# Designing a minibinder for an ArsR-type protein

The target is a bacterial HTH arsR-type domain-containing protein.

Target sequence: MEFECCGKNSQEAENVAKTYAFLRAVADTNRLKILCVLQGGSKCVCEIVPAVGISDKLASHHLKQLKSIGLLTEQREGNFIRYGLDRKAIKKYKVILNKIIK

Starting binder: SEEEEEDELLILVAESAEIIIRFARSGNSPLAQLLRQEGPDEFIDDAREALDLVREIRRRRRRR

A model of the two together, with the target as the first chain:
């Protein structure tokens, strides 16, 4: 069975769900603080924890949420992961939200 | 530039929070329906807090 035309209706449903997941992930003060910290450059969890003032466990949870919507880059540095902002993803979400608002 | 990139993120968060607040109260779109199904009072409160924080950060960055 070919999947050509049926994917368009599924794609619209996926776009709505993706937009919902994005809105849910960014509307949180701790996740916003993490994003602001990352504006200053890529960071490991050990740098994020003190900058935001949350536990390691909570920081890891929030990072997973931000990663799941594609807002983060990851670079392995030895035993650590260095997180940064995916600037292309930020611009892409801005385009999506502009369509919703206008 | 670094300043434009900083504004982009904050604007994105502010716009997202405003969409949550507006759509949780009204509208029949599939997005509005999803936003309401998750217990909108808590979600709206989270969005308002995030919006307030964005406004505070931008105020500090602009200087008086």
């Amino acid at each position: 069975m070919e999947f050509e035309c049926c994917g368009k209706n599924s794609q619209e449903a996926e776009n709505v769900a993706k937009t919902y997941a994005f809105l849910r992930a960014v509307a949180d003060t701790n996740r916003l603080k993490i994003l602001c910290v990352l504006q200053g450059g890529s960071k490991c969890v050990c740098e994020i924890v003190p900058a935001v003032g949350i536990s390691d466990k909570l920081a890891s949870h929030h990072l997973k949420q931000l990663k799941s919507i594609g807002l983060l880059t990851e670079q392995r540095e030895g035993n650590f992961i260095r997180y940064g902002l995916d600037r292309k993803a930020i611009k892409k979400y801005k385009v999506i939200l502009n369509k919703i608002i206008k | 530039s670094e300043e434009e990139e900083e504004d982009e993120l904050l604007i994105l968060v502010a716009e997202s929070a405003e969409i949550i607040i507006r759509f949780a109260r009204s509208g029949n779109s599939p997005l509005a329906q999803l936003l309401r199904q998750e217990g909108p009072d808590e979600f709206i409160d989270d969005a308002r807090e995030a919006l307030d924080l964005v406004r505070e950060i931008r105020r500090r960055r602009r200087r008086r």

Every structure and every statement about binding below comes from computed predictions rather than measurement.

## Helices 1 and 3 against the target

It would seem that I19F/A50V leaves predicted affinity for the target higher. On binder helix 1, I19 touches the target's L97, I100 and I101, whereas F19 keeps I101 and reaches L23. On helix 3, A50 meets only target A27, while the larger V50 also covers D28 and T29. Binder E8 gains a salt bridge to target K94. Better filling of the interface probably helps, though neither swap can take sole credit. This variant becomes the working design.

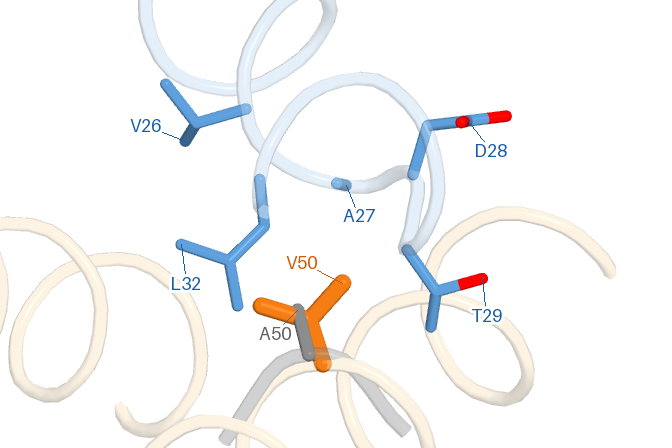
A50V beside target V26, A27, D28, T29 and L32, with the old side chain gray, the new one orange and target residues blue. Only one of the repeated predictions is pictured each time, with dashes for its possible hydrogen bonds; some don't hold up in repeat predictions, and the text doesn't count them.

Note: L12F is expected to weaken the complex with the target. The helix 1 leucine lies against target F22, K94 and L97, and phenylalanine keeps these and adds Y93. However, binder E8 loses its salt bridges to target K91 and K94. The ring may disturb its surroundings more than its extra contact repays, so L12 stays.

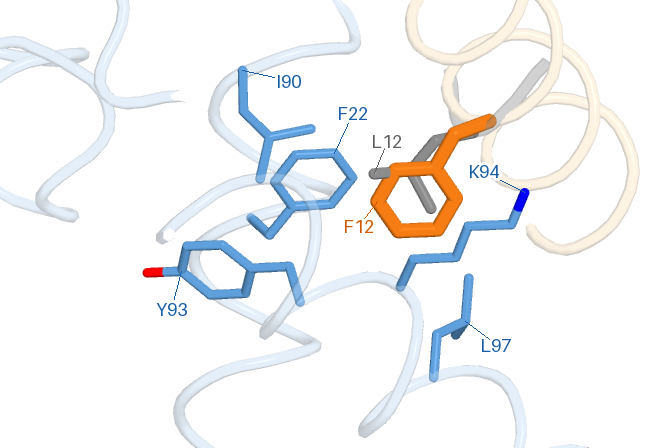
L12F with target F22, I90, Y93, K94 and L97.

With E6T/L9Y, the binder may well bind the target less avidly, according to the prediction. Both swaps are in helix 1. T6 still touches target Q39 but lacks the backbone hydrogen bond that E6 makes to it. Y9 keeps target I90 and trades Q39 for L35. The missing bond could be responsible, as could a hydroxyl in nonpolar surroundings. Neither swap is kept.

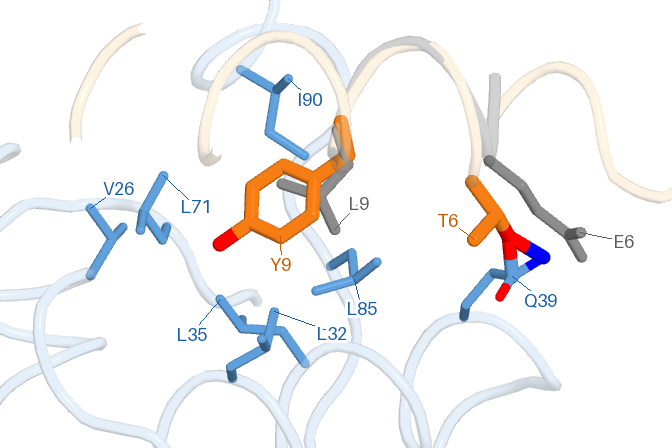
L9Y and E6T with target V26, L32, L35, Q39, L71, I90 and L85.

Should L12F/S16A be adopted, the target is predicted to be held about equally tightly. F12 again adds target Y93, but binder E8 now keeps its salt bridge to K94. Like serine, A16 on helix 1 only grazes target F22, L23, V26 and L97. Since L12F alone fares worse, alanine seems to compensate, perhaps by favoring the helix. The working design stands.

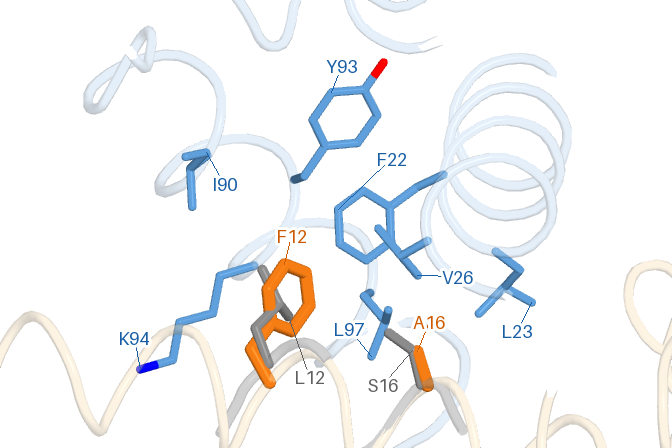
L12F and S16A with target F22, L23, V26, I90, Y93, K94 and L97.

It would seem that E15T leaves modelled affinity about where it was. E15 on helix 1 just brushes target N98, and threonine is similarly distant from L97 and I101. Neither side chain engages the target much here, which may explain the indifference. E15 remains.

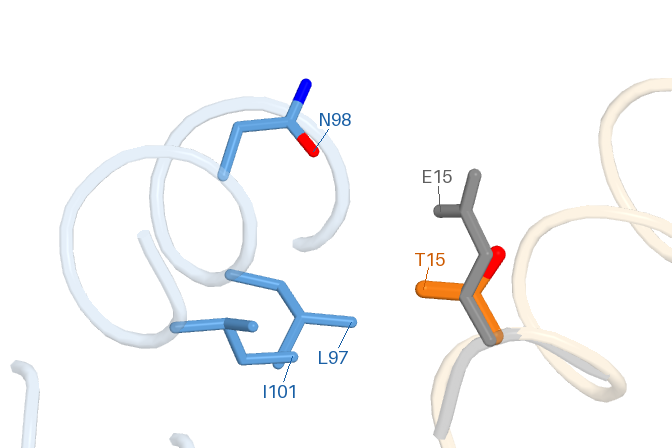
E15T near target L97, N98 and I101.

## Helix 2 and nearby surfaces

Note: S16V/L35F is expected to leave the complex essentially unchanged. Valine at binder position 16 settles against target F22, L23, V26 and L97, which serine hardly reaches. On helix 2, F35 meets target Y20 and L23 just as leucine does. Meanwhile binder L12 loses target L97, and E8 its salt bridge to K94. Gains and losses may cancel, and the swaps are dropped.

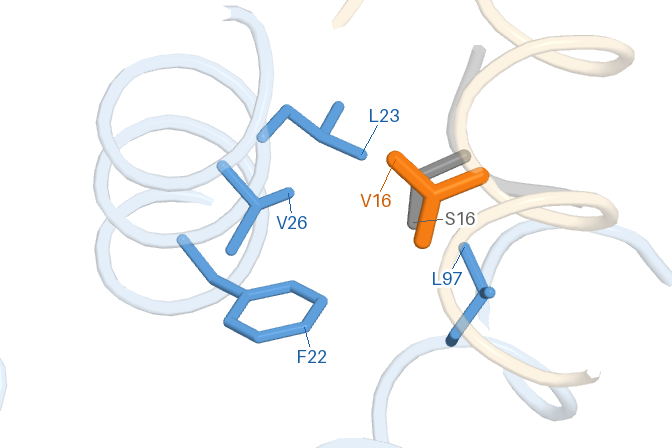
S16V with target F22, L23, V26 and L97.

With S16D/L31W, the binder may well bind far less avidly, and the prediction finds no reliable placement for it. New contacts therefore cannot be read. In the working design, L31 on helix 2 nestles among target V16, T19, Y20, L23 and I100, where tryptophan may be too large. Aspartate at binder position 16 would put a charge against a nonpolar patch. Either could be to blame, and both are discarded.

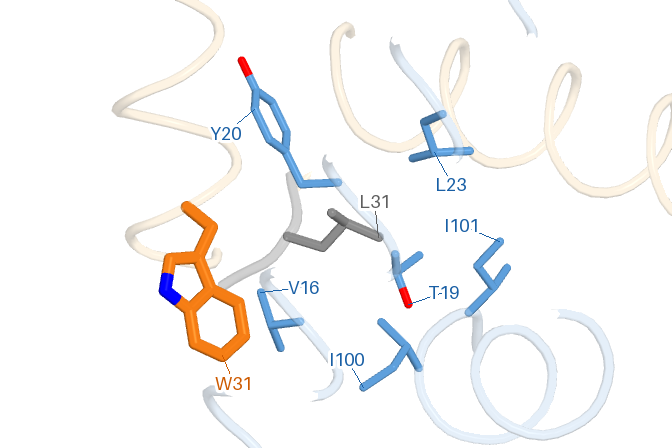
L31W with target V16, T19, Y20, L23, I100 and I101, the variant overlaid on the earlier design's pose.

Should E5G/E38M be adopted, the predicted hold on the target stays about the same. Near the start of helix 1, glycine gives up E5's salt bridge to target R87 but makes a backbone hydrogen bond to Q39. In a binder loop, M38 rests on target Y20, which glutamate scarcely reaches. Binder E8 also loses its bridges to target K91 and K94, so these charge pairs appear replaceable. The working design is retained.

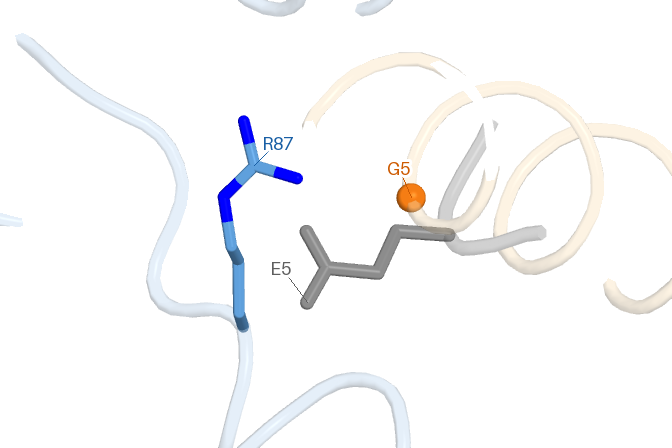
E5G beside target R87.

It would seem that L35I leaves computed affinity roughly where it was. The branched isoleucine on helix 2 keeps target Y20 but lets go of L23. That contact apparently matters little, and the binder keeps its leucine.

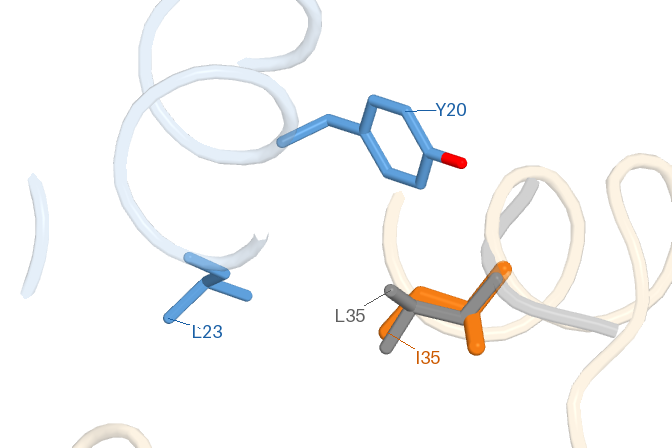
L35I with target Y20 and L23.

## The surfaces around target F22 and Y20

Note: L9F is expected to strengthen the complex with the target. On helix 1, leucine touches target Q39 and I90, whereas phenylalanine lies against F22, L35 and I90. The ring thus exchanges a polar neighbor for hydrophobic ones, which plausibly outweighs the loss of binder E8's salt bridge to target K91. The earlier setback with tyrosine here may reflect its hydroxyl or the accompanying E6T. This variant is now the working design.

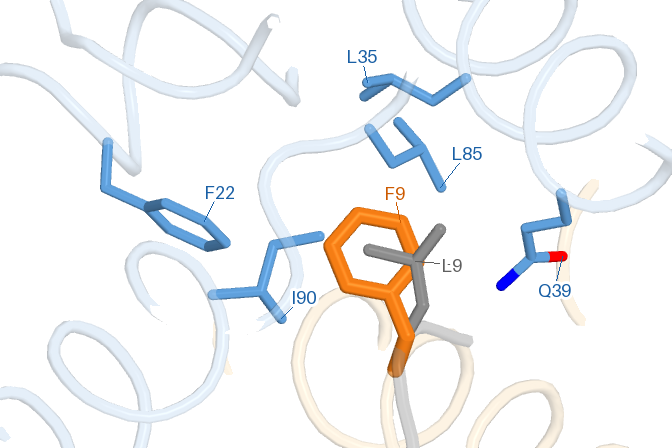
L9F with target F22, L35, Q39, L85 and I90.

With E15D/L34F, the binder may well bind much less avidly, the prediction suggests. In the current working design, E15 forms a salt bridge with target K102. The shorter aspartate loses it and only skims I101. On helix 2, F34 touches target Y20 as leucine does. The lost bridge may contribute, or the ring may fit poorly, but the contacts cannot separate the two. Neither swap is carried forward.

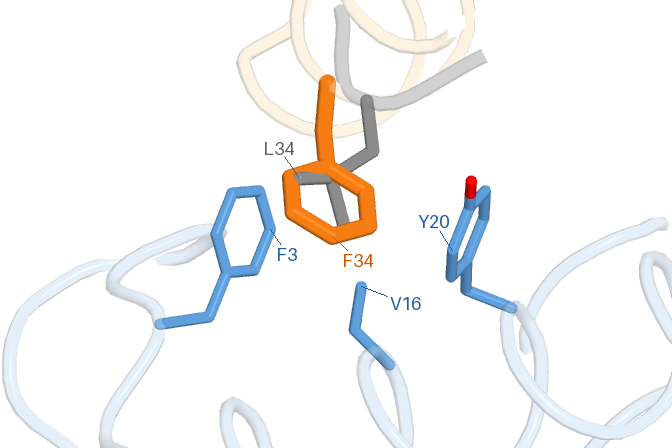
L34F with target F3, V16 and Y20.

Should V13L be adopted, the target is predicted to be held more weakly. Valine on helix 1 meets target V26 and L32, while leucine keeps V26 but trades L32 for F22. On helix 2, binder L31 also loses target I100. Leucine branches farther from the backbone and may be the wrong shape for this spot, so V13 stays.

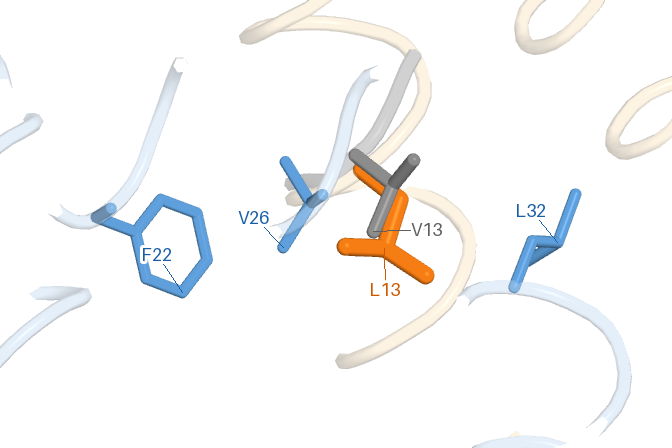
V13L with target F22, V26 and L32.

It would seem that V13I/S26T leaves predicted affinity much where it was. Isoleucine, β-branched like valine, preserves the contacts with target V26 and L32, supporting the idea that shape matters here. Binder position 26 lies in a loop and makes no lasting target contact as serine or threonine. The working design is unchanged.

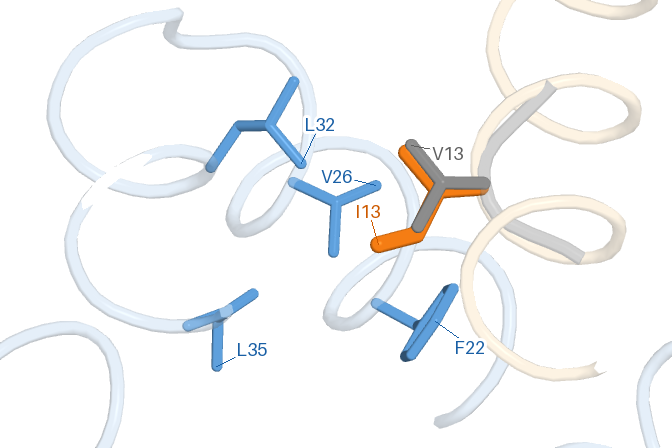
V13I with target F22, V26, L32 and L35.

## Packing across the three helices

Note: E2P/L12F is expected to weaken the complex greatly. At the tip of helix 1, E2 grazes target Q39 and R87, and proline makes no stable contact. F12 has the same partners as leucine, yet binder F9 loses target F22, E6 its hydrogen bond to Q39, and E8 its salt bridge to K94. Rings at 9 and 12, about a helical turn apart, may crowd each other, although proline could contribute too. The variant is set aside.

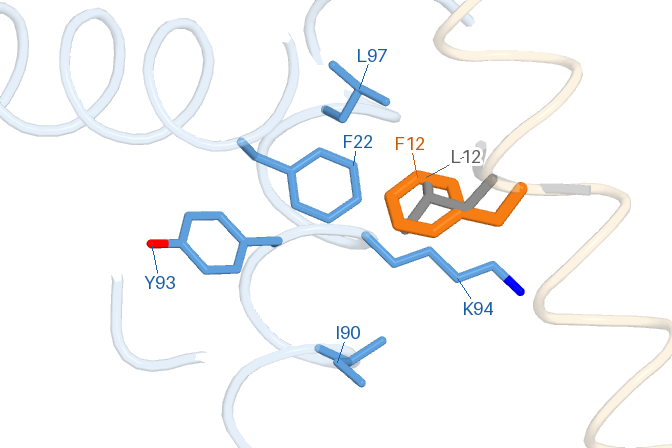
L12F with target F22, I90, Y93, K94 and L97.

With L34Y, the modelled binder may well bind far less avidly. Leucine on helix 2 rests on target Y20, but tyrosine has no persistent target contact and the binder shifts position. Binder L31 loses target T19 and Y20, and E15 loses its bridge to K102. Together with the L34F variant, this suggests that an aromatic ring fits badly here. L34 is kept.

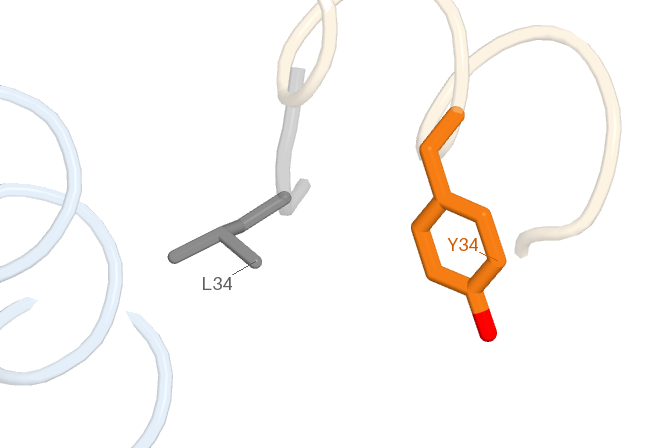
L34Y, with the old binder overlaid on the new pose and no target residue near enough to draw.

Should L12F/A47M be adopted, the target is predicted to be held much more weakly. On helix 3, methionine reaches target L23 and A27, where alanine makes no regular contact. F12 keeps leucine's partners, but the binder again loses F9's contact with target F22, E6's bond to Q39 and E8's bridge to K94. The same losses with a different companion swap point toward F12 in this background. Both swaps are dropped.

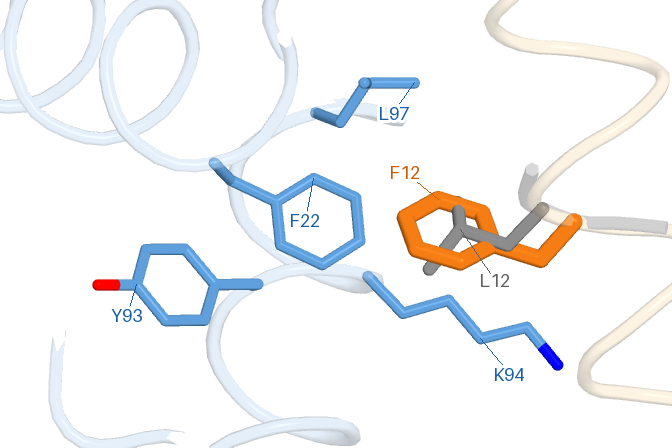
L12F with target F22, Y93, K94 and L97.

It would seem that L35I/V54A leaves expected affinity about where it was. Binder position 35 meets target Y20 with either side chain, and position 54 on helix 3 only brushes target L32 as valine or alanine. Little changes at either site, and the working design stands.

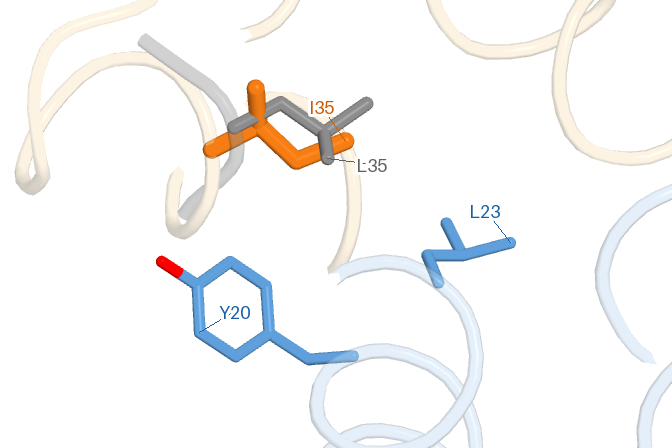
L35I beside target Y20 and L23.

Note: F19L is expected to weaken the complex with the target. Leucine on helix 1 keeps target I101 and adds L23, but binder F9 loses target F22 and E15 its salt bridge to K102. The larger ring may help seat the whole helix, an effect its own contacts do not reveal. F19 stays.

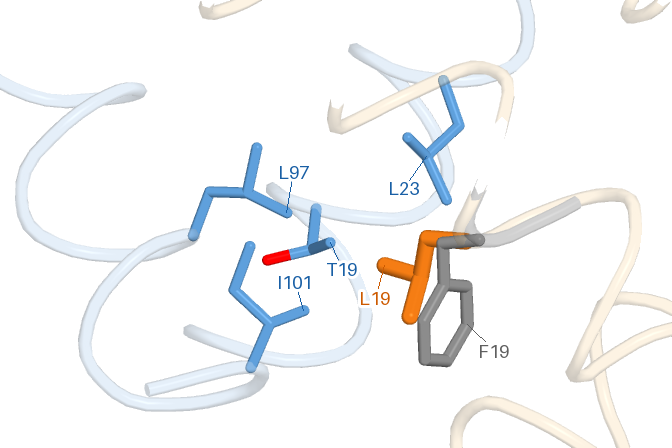
F19L with target T19, L23, L97 and I101.

## What the target wants

The best design carries L9F/I19F/A50V and is predicted to bind far better than the starting binder, with a confidently modelled interface.

Final binder: SEEEEEDEFLILVAESAEFIIRFARSGNSPLAQLLRQEGPDEFIDDAREVLDLVREIRRRRRRR

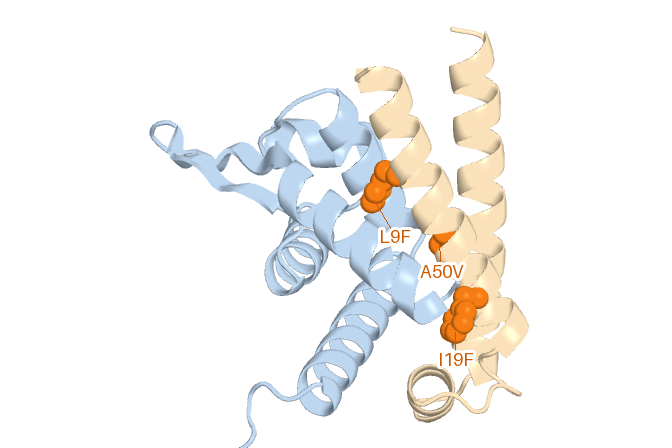
The whole final complex, with the target pale blue, the binder pale orange and side chains that differ from the start as orange spheres.

The predictions favor a hydrophobic face with carefully sized side chains. On binder helix 1, they favor phenylalanine at 9 against target F22, L35 and I90, leucine at 12 against F22 and L97, a β-branched residue at 13 against V26 and L32, and phenylalanine at 19 against I101. On helix 2, binder leucines 31 and 34 cover the surface around target Y20, while position 35 tolerates other hydrophobic residues. On helix 3, binder V50 covers target A27 to T29, though its benefit is only seen together with F19.

At the rim, the favored design pairs binder E6 with target Q39, E8 with K94 and E15 with K102, although E8's bridge can be lost without a net predicted cost. The predictions argue against rings at binder position 34, phenylalanine at 12 (especially beside F9), leucine at 13 or 19, and aspartate at 16 combined with tryptophan at 31. Added bulk is favored only where the neighboring contacts can accommodate it.